The surface this binder covers is a mixed patch. Short helices supply nonpolar and acidic side chains, a strand adds an aspartate beside greasy residues, and nearby loops contribute lysines and exposed backbone. The target is a bacterial NERD domain-containing protein, and the binder is a 92-residue minibinder whose second helix makes most of the contacts, with the third helix at the edge. Every structure here, and every rise, fall or tie in affinity, is a computed estimate, not a laboratory measurement.

Target sequence: MNETFITLSINKFLSENNYEVIQCIPPGGQGGIYYSLKNNIIYPDIICLKDKILYIGENKTLFNESDEKKLIELSNEESLFEKSQKIVDNFLKSKNKPHEKINDIKFFLGFSSSSKKQSNVHINILVENNGKVLLKN

Starting binder, the first baseline: MEEEEKKVEEYEKKIKELLKKIKELLKKGKKIKPEKAAQASYRRNKIKFLLKQIEEAKEEGKLNEEFLENFIKAAEEFIKFLEELIEEQKKQ

Backbone model:
């Protein structure tokens, strides 16, 4: 199971469950929507919206502690909510949809269900070999 | 309507009480572990953001129960987080 399969499986799951996918960047992709941190730049693999909650995710083949820490740093960022609202505003405008205020931001890590480790902080999205997706909090 | 205005006043009083409680709890929580500090920062930033939404909605004449309930839920969750943090500090 590779990272591309994981990213595409999660994207399919999100699309099928009424998430509006704003960004989905497969491995090796460049550019896209990003967040600037003090000493870092984060390009989320997936950004999606459902029920006024913005979801920001990073995907790897197996649980990746570095990604977990990057998302924790992002969650701590003072500008997180304002930047996120702007991302949602631009997305909705591009789709000719009404303006919508987000009320929460959640983070996830996507990886194989075979991983021995999971996050205790973020949402875990597990992908099985057949492409089935399981959500763990 | 007069009933709707009274309900908004009740929510606003509740919000004021919650903000006061959060301020008191933040004064008690002096030394926060690094992993808990990130959660506290996120929750504080969320409260600021939701409060700004309420203020903007009020100015635009679009304030409704959903904005108020979103804030109250987040504030109560933050209070619970702070109370648990303070209790952990007492047991050490």
């Amino acid at each position: 199971m590779n990272e591309t399969f994981i990213t595409l499986s999660i994207n399919k799951f999100l699309s099928e469950n009424n998430y509006e996918v704003i960004q989905c960047i497969p491995p090796g992709g460049q550019g896209g929507i990003y967040y600037s941190l003090k000493n870092n730049i984060i390009y989320p693999d997936i950004i999606c919206l459902k029920d006024k909650i913005l979801y920001i995710g990073e995907n790897k083949t197996l649980f990746n502690e570095s990604d977990e820490k990057k998302l924790i740093e992002l969650s701590n960022e003072e500008s997180l909510f304002e930047k996120s609202q702007k991302i949602v505003d631009n997305f909705l405008k591009s789709k000719n949809k009404p303006h919508e205020k987000i009320n929460d931001i959640k983070f996830f890590l996507g990886f194989s269900s075979s991983s021995k480790k999971q996050s205790n902080v973020h949402i875990n999205i597990l992908v099985e070999n057949n492409g089935k997706v399981l959500l763990k909090n | 309507m007069e009933e709707e205005e009274k309900k908004v006043e009740e929510y606003e009083k509740k919000i004021k009480e919650l903000l006061k409680k959060i301020k008191e709890l933040l004064k008690k929580g002096k030394k926060i572990k690094p992993e808990k500090a990130a959660q506290a920062s996120y929750r504080r930033n969320k409260i600021k953001f939701l409060l700004k939404q309420i203020e903007e909605a009020k100015e635009e004449g679009k304030l409704n129960e959903e904005f108020l309930e979103n804030f109250i839920k987040a504030a109560e969750e933050f209070i619970k987080f702070l109370e648990e943090l303070i209790e952990e500090q007492k047991k050490q």

The first mutant carries two mutations in helix 2 of the binder, A38L and Q53K. In the baseline, A38 only grazes the target's I72 and N76, while Q53 lies against the target's K101 and its side chain hydrogen-bonds to the backbone of I102. The double mutant is expected to be a much weaker binder, and the baseline stays. No reliable placement is predicted, so new contacts cannot be read. One plausible factor is that K53 puts a positive charge near K101, also positive, but the pair does not show which mutation does the harm.

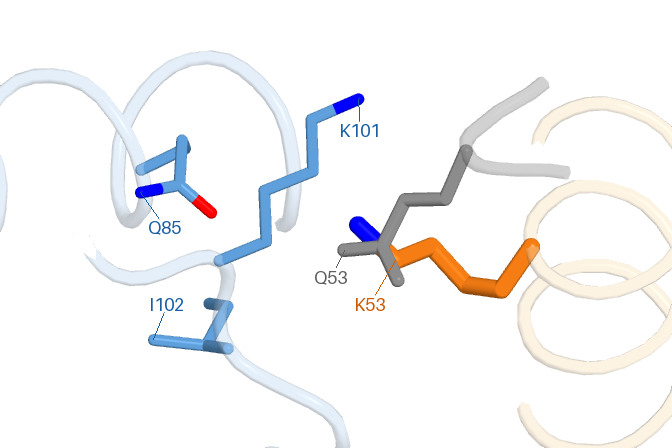
Close-up of Q53K, with the old side chain in gray, the new one in orange, and the target's Q85, K101 and I102 in blue. Throughout, dashed lines are the polar contacts of just the one model drawn; the text goes by what most predictions agree on, which may be fewer bonds.

Next comes Y42V, alone, in the middle of helix 2. Y42 packs against the target's S75, L80 and F81, and its side chain hydrogen-bonds to D104 and to the backbone of I105. Predicted affinity falls, so Y42 remains. V42 touches S75, F81 and F107, but both hydrogen bonds and the L80 contact are gone. The modelled pose also shifts: the binder's S41 and N45 pick up contacts with S75 and N76, while K46 loses its salt bridge with D104. Valine is probably too small to fill the space that tyrosine occupied.

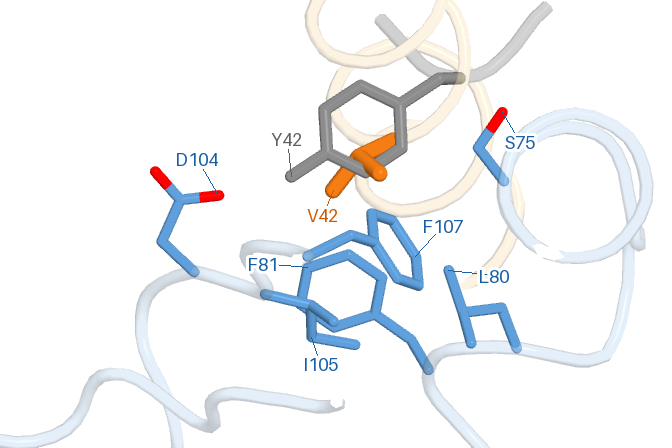
Close-up of Y42V with the target's S75, L80, F81, D104, I105 and F107.

Another helix 2 pair follows, N45Q with K52E. N45 packs on the target's F81, and K52 forms a salt bridge with the target's E82. This mutant ranks far lower in predicted affinity, and the baseline is unchanged. Q45 actually gains contacts, reaching the backbone of S75 and E77 and packing on E78 and F81. E52, however, has no steady partner, and the binder's Y42 and F67 lose some of their packing. Placing a negative charge near acidic E82 likely hurts, though N45Q could share the blame.

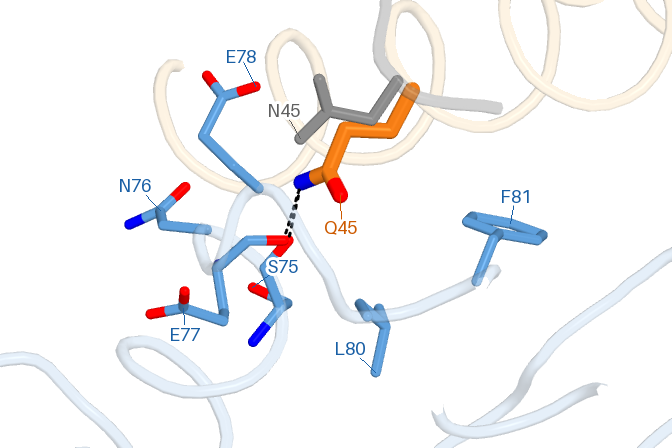
Close-up of N45Q with the target's S75, N76, E77, E78, L80 and F81.

K46Q and Q53K are now made together. K46 packs on the target's F81 and D104 and forms a salt bridge with D104; Q53 has the K101 and I102 contacts already described. Predicted affinity decreases sharply, and neither mutation is kept. The model gives no dependable pose. Glutamine is uncharged and cannot replace the salt bridge to D104, which may matter here, but Q53K changes the charge near K101 at the same time.

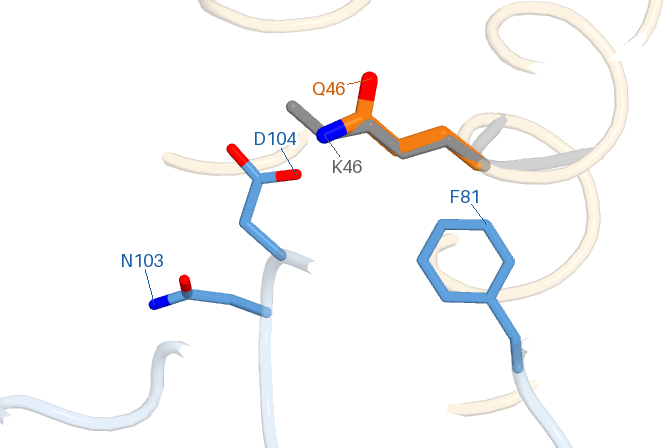
Close-up of K46Q, laid onto the earlier design's pose, with the target's F81, N103 and D104.

The next mutant shortens two contacts of helix 2 with Y42L and L50A. Y42 has the packing and hydrogen bonds given above, and L50 packs on the target's N103. The result is expected to be a much weaker binder, so both original residues stay. With no trustworthy pose, the fate of each contact is unknown. Both mutations remove side-chain bulk, a likely source of trouble, but the pair cannot say which loss counts more.

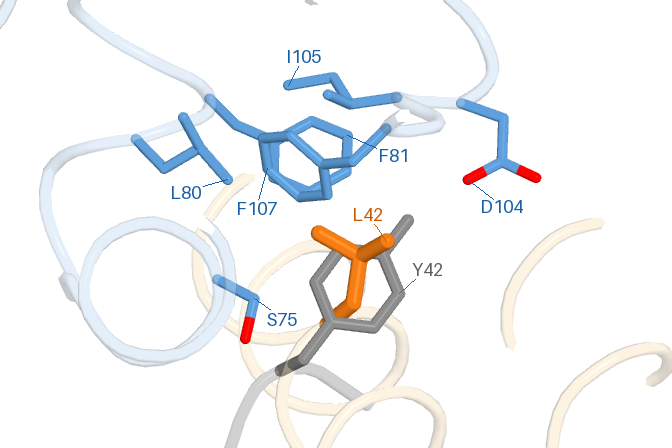
Close-up of Y42L with the target's S75, L80, F81, D104, I105 and F107.

Y42F is paired with N70Q, the latter in helix 3. Y42 again starts with its packing and two hydrogen bonds, while N70 packs on the target's N103. Predicted affinity rises, and both mutations enter the baseline. F42 gives up the hydrogen bonds but keeps S75, L80 and F81 and adds packing on I105 and F107. Q70 keeps its packing on N103 and gains a hydrogen bond to it. A nonpolar ring probably suits this greasy part of the target, though the gain belongs to the pair.

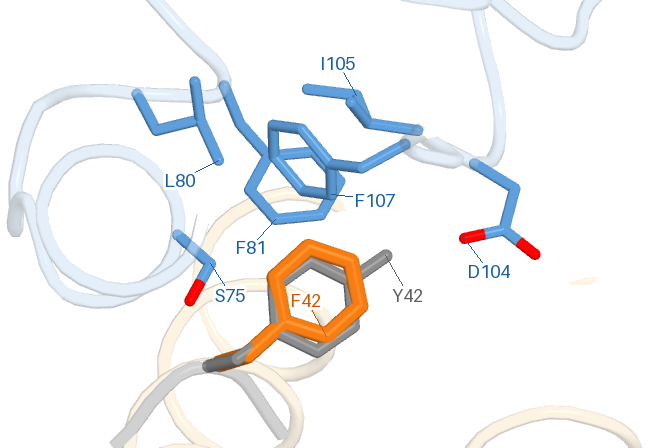
Close-up of Y42F with the target's S75, L80, F81, D104, I105 and F107.

From this baseline, F42Y restores the tyrosine while K46R changes one basic residue for another. F42 packs on the target's S75, L80, F81, I105 and F107; K46 packs on F81 and D104 and salt-bridges D104. The mutant ranks far lower in predicted affinity, leaving F42 and K46 in place. Y42 regains its hydrogen bonds but loses I105 and F107, whereas R46 keeps the lysine's contacts and adds a hydrogen bond to the backbone of N103. The more polar tyrosine may fit the nonpolar surroundings less well, but that alone hardly accounts for so large a drop.

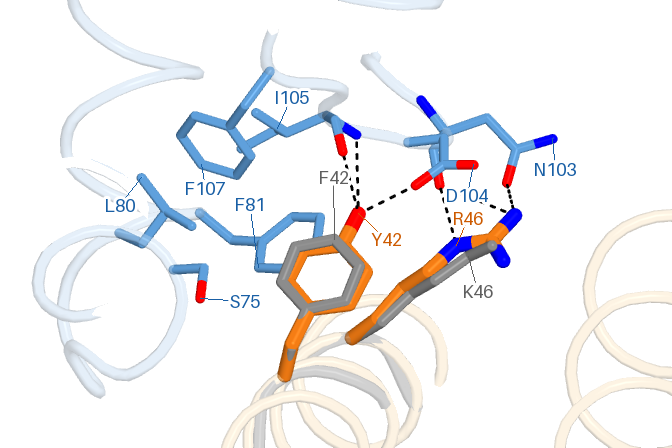
Close-up of F42Y and K46R with the target's S75, L80, F81, N103, D104, I105 and F107.

Three mutations come together: S41I and K46R in helix 2, and Q70N in helix 3. S41 only brushes the target's N76, K46 holds D104, and Q70 packs on and hydrogen-bonds to N103. This mutant is expected to be a stronger binder, and all three mutations join the baseline. I41 packs on N76, R46 adds the N103 backbone bond to its salt bridge, and N70 keeps only the packing on N103. The binder's backbone at A38 also hydrogen-bonds to N76. Isoleucine's greater bulk may help at 41, but the trio does not isolate it.

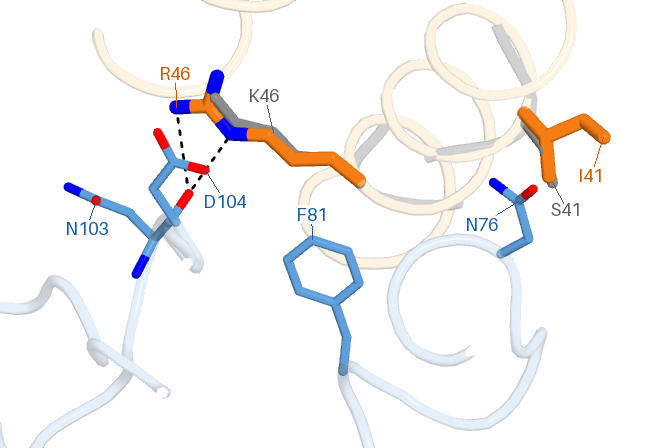
Close-up of K46R and S41I with the target's N76, F81, N103 and D104.

F49V tests a single aromatic residue in helix 2. F49 packs on the target's F81, Q85 and I102. The mutation is expected to reduce affinity greatly, and F49 stays. The model offers no dependable pose to compare. Valine is nonpolar too, so the likely problem is its smaller size and missing ring, which leave less surface to cover three neighbors.

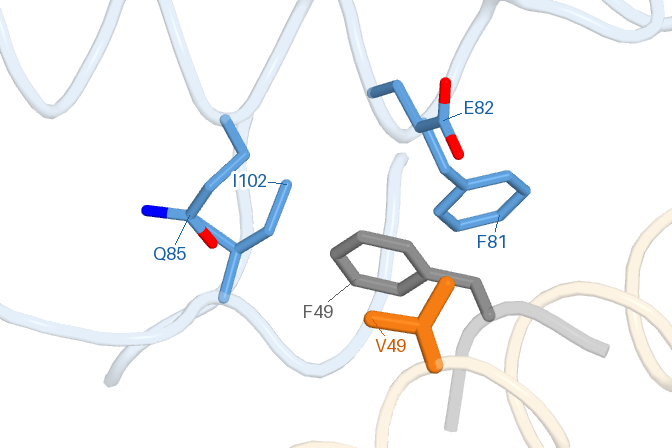
Close-up of F49V, laid onto the earlier design's pose, with the target's F81, E82, Q85 and I102.

E66D moves to helix 3, where E66 forms a salt bridge with the target's K52 (not the binder's own K52). Predicted affinity is about the same, and the baseline keeps E66. D66 makes no steady contact with the target, and the binder's N70 loses its packing on N103. Aspartate has the same charge but is shorter, which probably explains the lost bridge; that bridge seems to add little to the prediction.

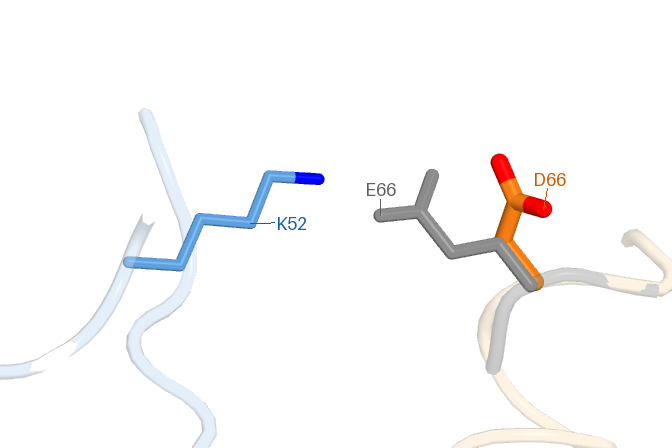
Close-up of E66D with the target's K52.

R46K reverses one helix 2 mutation by itself. R46 packs on the target's F81 and D104, salt-bridges D104 and hydrogen-bonds to the backbone of N103. The mutant ranks level with the baseline, which keeps arginine. K46 retains everything except the N103 bond. The positive charge that both residues share is likely what counts most here.

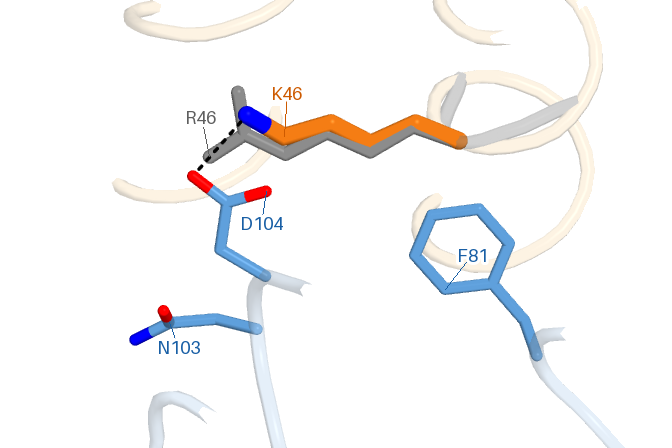
Close-up of R46K with the target's F81, N103 and D104.

F42L replaces the ring at 42 with a branched nonpolar chain. F42 packs on the target's S75, L80, F81, I105 and F107. No clear change in predicted affinity follows, and F42 stays in the baseline. L42 still packs on S75, F81 and F107 but loses L80 and I105, while the binder's R46 gains a hydrogen bond to N103. Leucine is probably large and greasy enough to serve here without an aromatic ring.

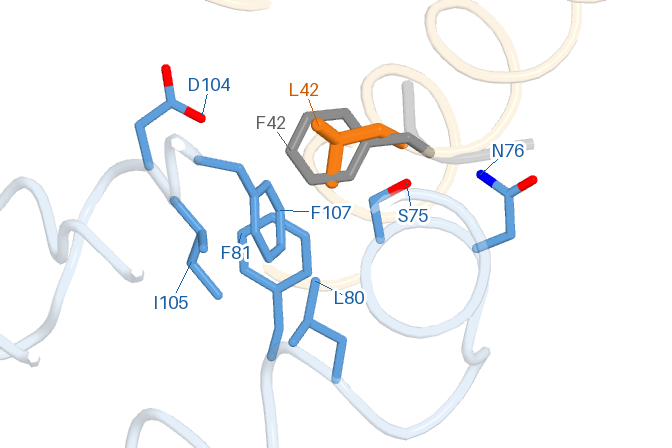
Close-up of F42L with the target's S75, N76, L80, F81, D104, I105 and F107.

A38S and R46T change helix 2 in two places. The backbone at A38 hydrogen-bonds to the target's N76, and R46 has its contacts with F81, N103 and D104. This double mutant is expected to be a much weaker binder, so the baseline is retained. No reliable pose emerges. Threonine is short and uncharged, so it cannot form the salt bridge to D104; that is the likelier cause, though A38S is not cleared.

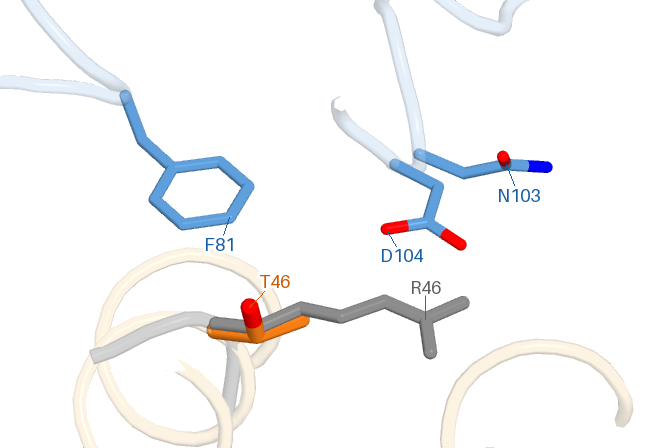
Close-up of R46T, laid onto the earlier design's pose, with the target's F81, N103 and D104.

I22V lies in helix 1, where I22 has no steady contact with the target. Predicted affinity increases, and V22 enters the baseline. V22 does not touch the target either, so the contacts do not explain the gain. An effect within the binder is possible, but nothing here demonstrates one.

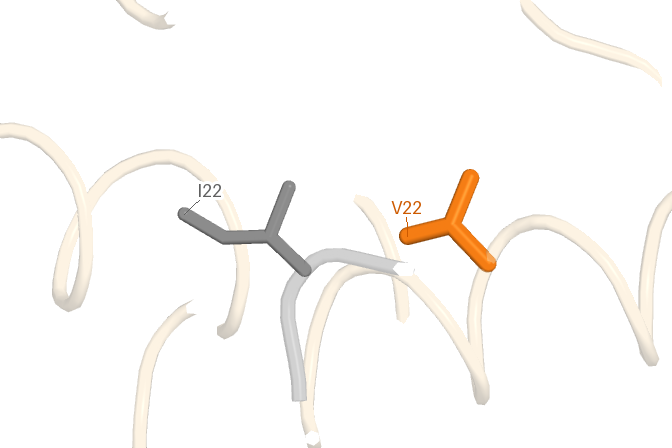
Close-up of I22V, with the old binder laid onto the new pose and no target residue close enough to be drawn.

R46K is made again, now with V22 present. R46 has the same packing, salt bridge and backbone hydrogen bond as before. Once more the two are predicted to bind about equally well, and arginine stays. K46 keeps F81 and the D104 salt bridge and loses the bond to N103. That extra bond appears to carry little weight as long as the positive charge remains.

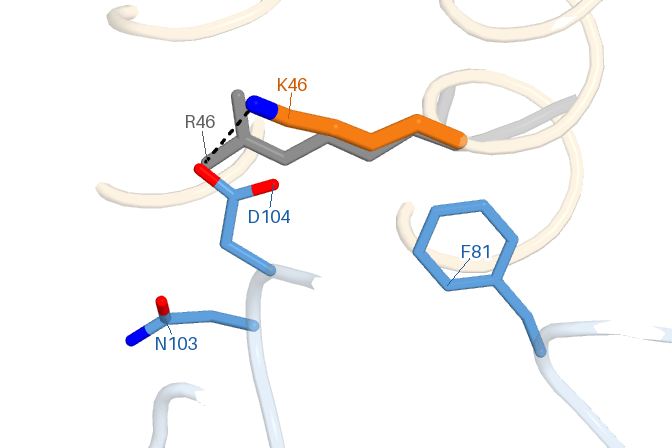
Close-up of R46K, made with V22 in the binder, with the target's F81, N103 and D104.

I41V, F42G and F49E alter three helix 2 residues at once. I41 packs on the target's N76, F42 covers S75, L80, F81, I105 and F107, and F49 covers F81, Q85 and I102. Predicted affinity drops steeply, and none of the three is adopted. The pose is too uncertain to give new contacts. Glycine has no side chain to pack, and glutamate puts a charge where a ring sat; either could be damaging, and the trio cannot divide the blame.

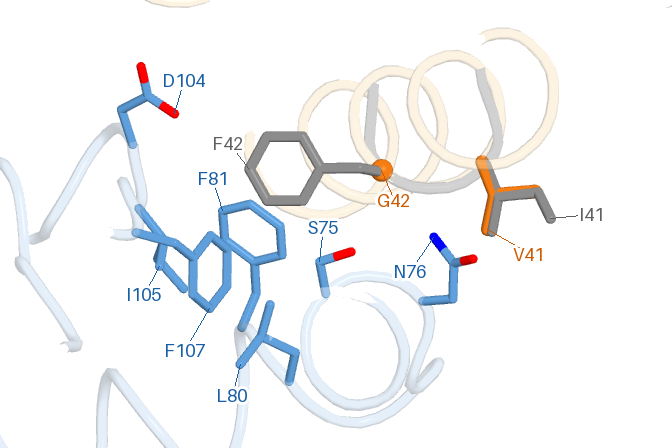
Close-up of F42G and I41V, laid onto the earlier design's pose, with the target's S75, N76, L80, F81, D104, I105 and F107.

R46A removes the charged side chain at 46 and changes nothing else. R46 packs on the target's F81 and D104, salt-bridges D104 and bonds to the backbone of N103. The mutant is expected to be a far weaker binder, and R46 remains. No dependable pose is available. Alanine has neither the length nor the charge to replace those contacts, which probably accounts for the loss.

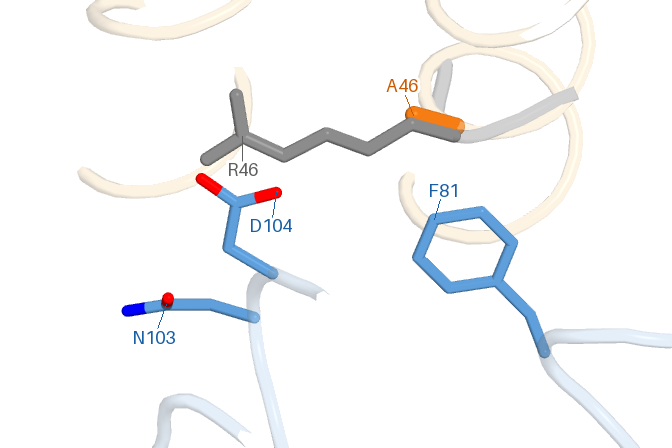
Close-up of R46A, laid onto the earlier design's pose, with the target's F81, N103 and D104.

The overall best is therefore the baseline that carries I22V, S41I, Y42F and K46R, with N70 as at the start. It is predicted to bind far more strongly than the starting design.

Final binder: MEEEEKKVEEYEKKIKELLKKVKELLKKGKKIKPEKAAQAIFRRNRIKFLLKQIEEAKEEGKLNEEFLENFIKAAEEFIKFLEELIEEQKKQ

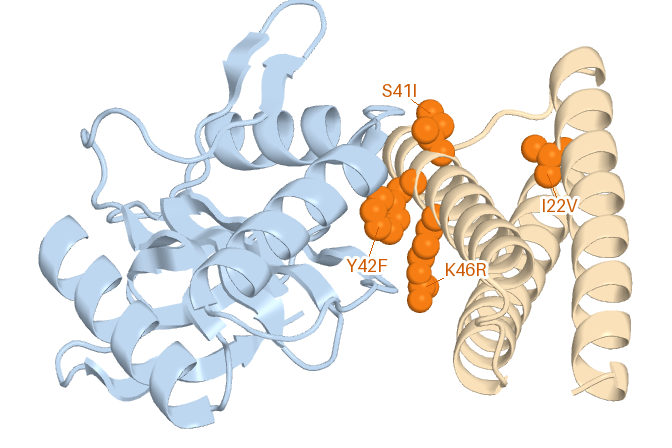
The whole final complex, with the target in pale blue, the binder in pale orange, and the side chains that differ from the start as orange spheres.

What this target wants, as far as the predictions go, is a helix that combines greasy bulk with a well-placed positive charge. At 42, they favor a large nonpolar side chain: F and L score alike in the later baseline, and V is worse than Y in the starting one. Y looks less suitable than F, though other mutations accompanied both comparisons. At 49, F is favored, since V alone is costly; E fails only as part of a trio. At 46, the need is for a positive charge facing the target's D104. K and R are equivalent, A alone is very costly, and the uncharged Q and T fail in pairs.

Other lessons are less certain. Isoleucine at 41 belongs to an improved trio, so its own share is unknown. Keeping A38, N45, L50, K52 and Q53 is the cautious choice, because every mutation tried there sits in a much weaker mutant, but always with a partner. Charge still offers a sensible guide: avoid acid near the target's E82 and extra positive charge near its K101. At 66, D does as well as E, and at 70 both N and Q occur in improved designs. V22 is a reminder that a mutation away from the interface can also raise predicted affinity, for reasons the contacts do not reveal.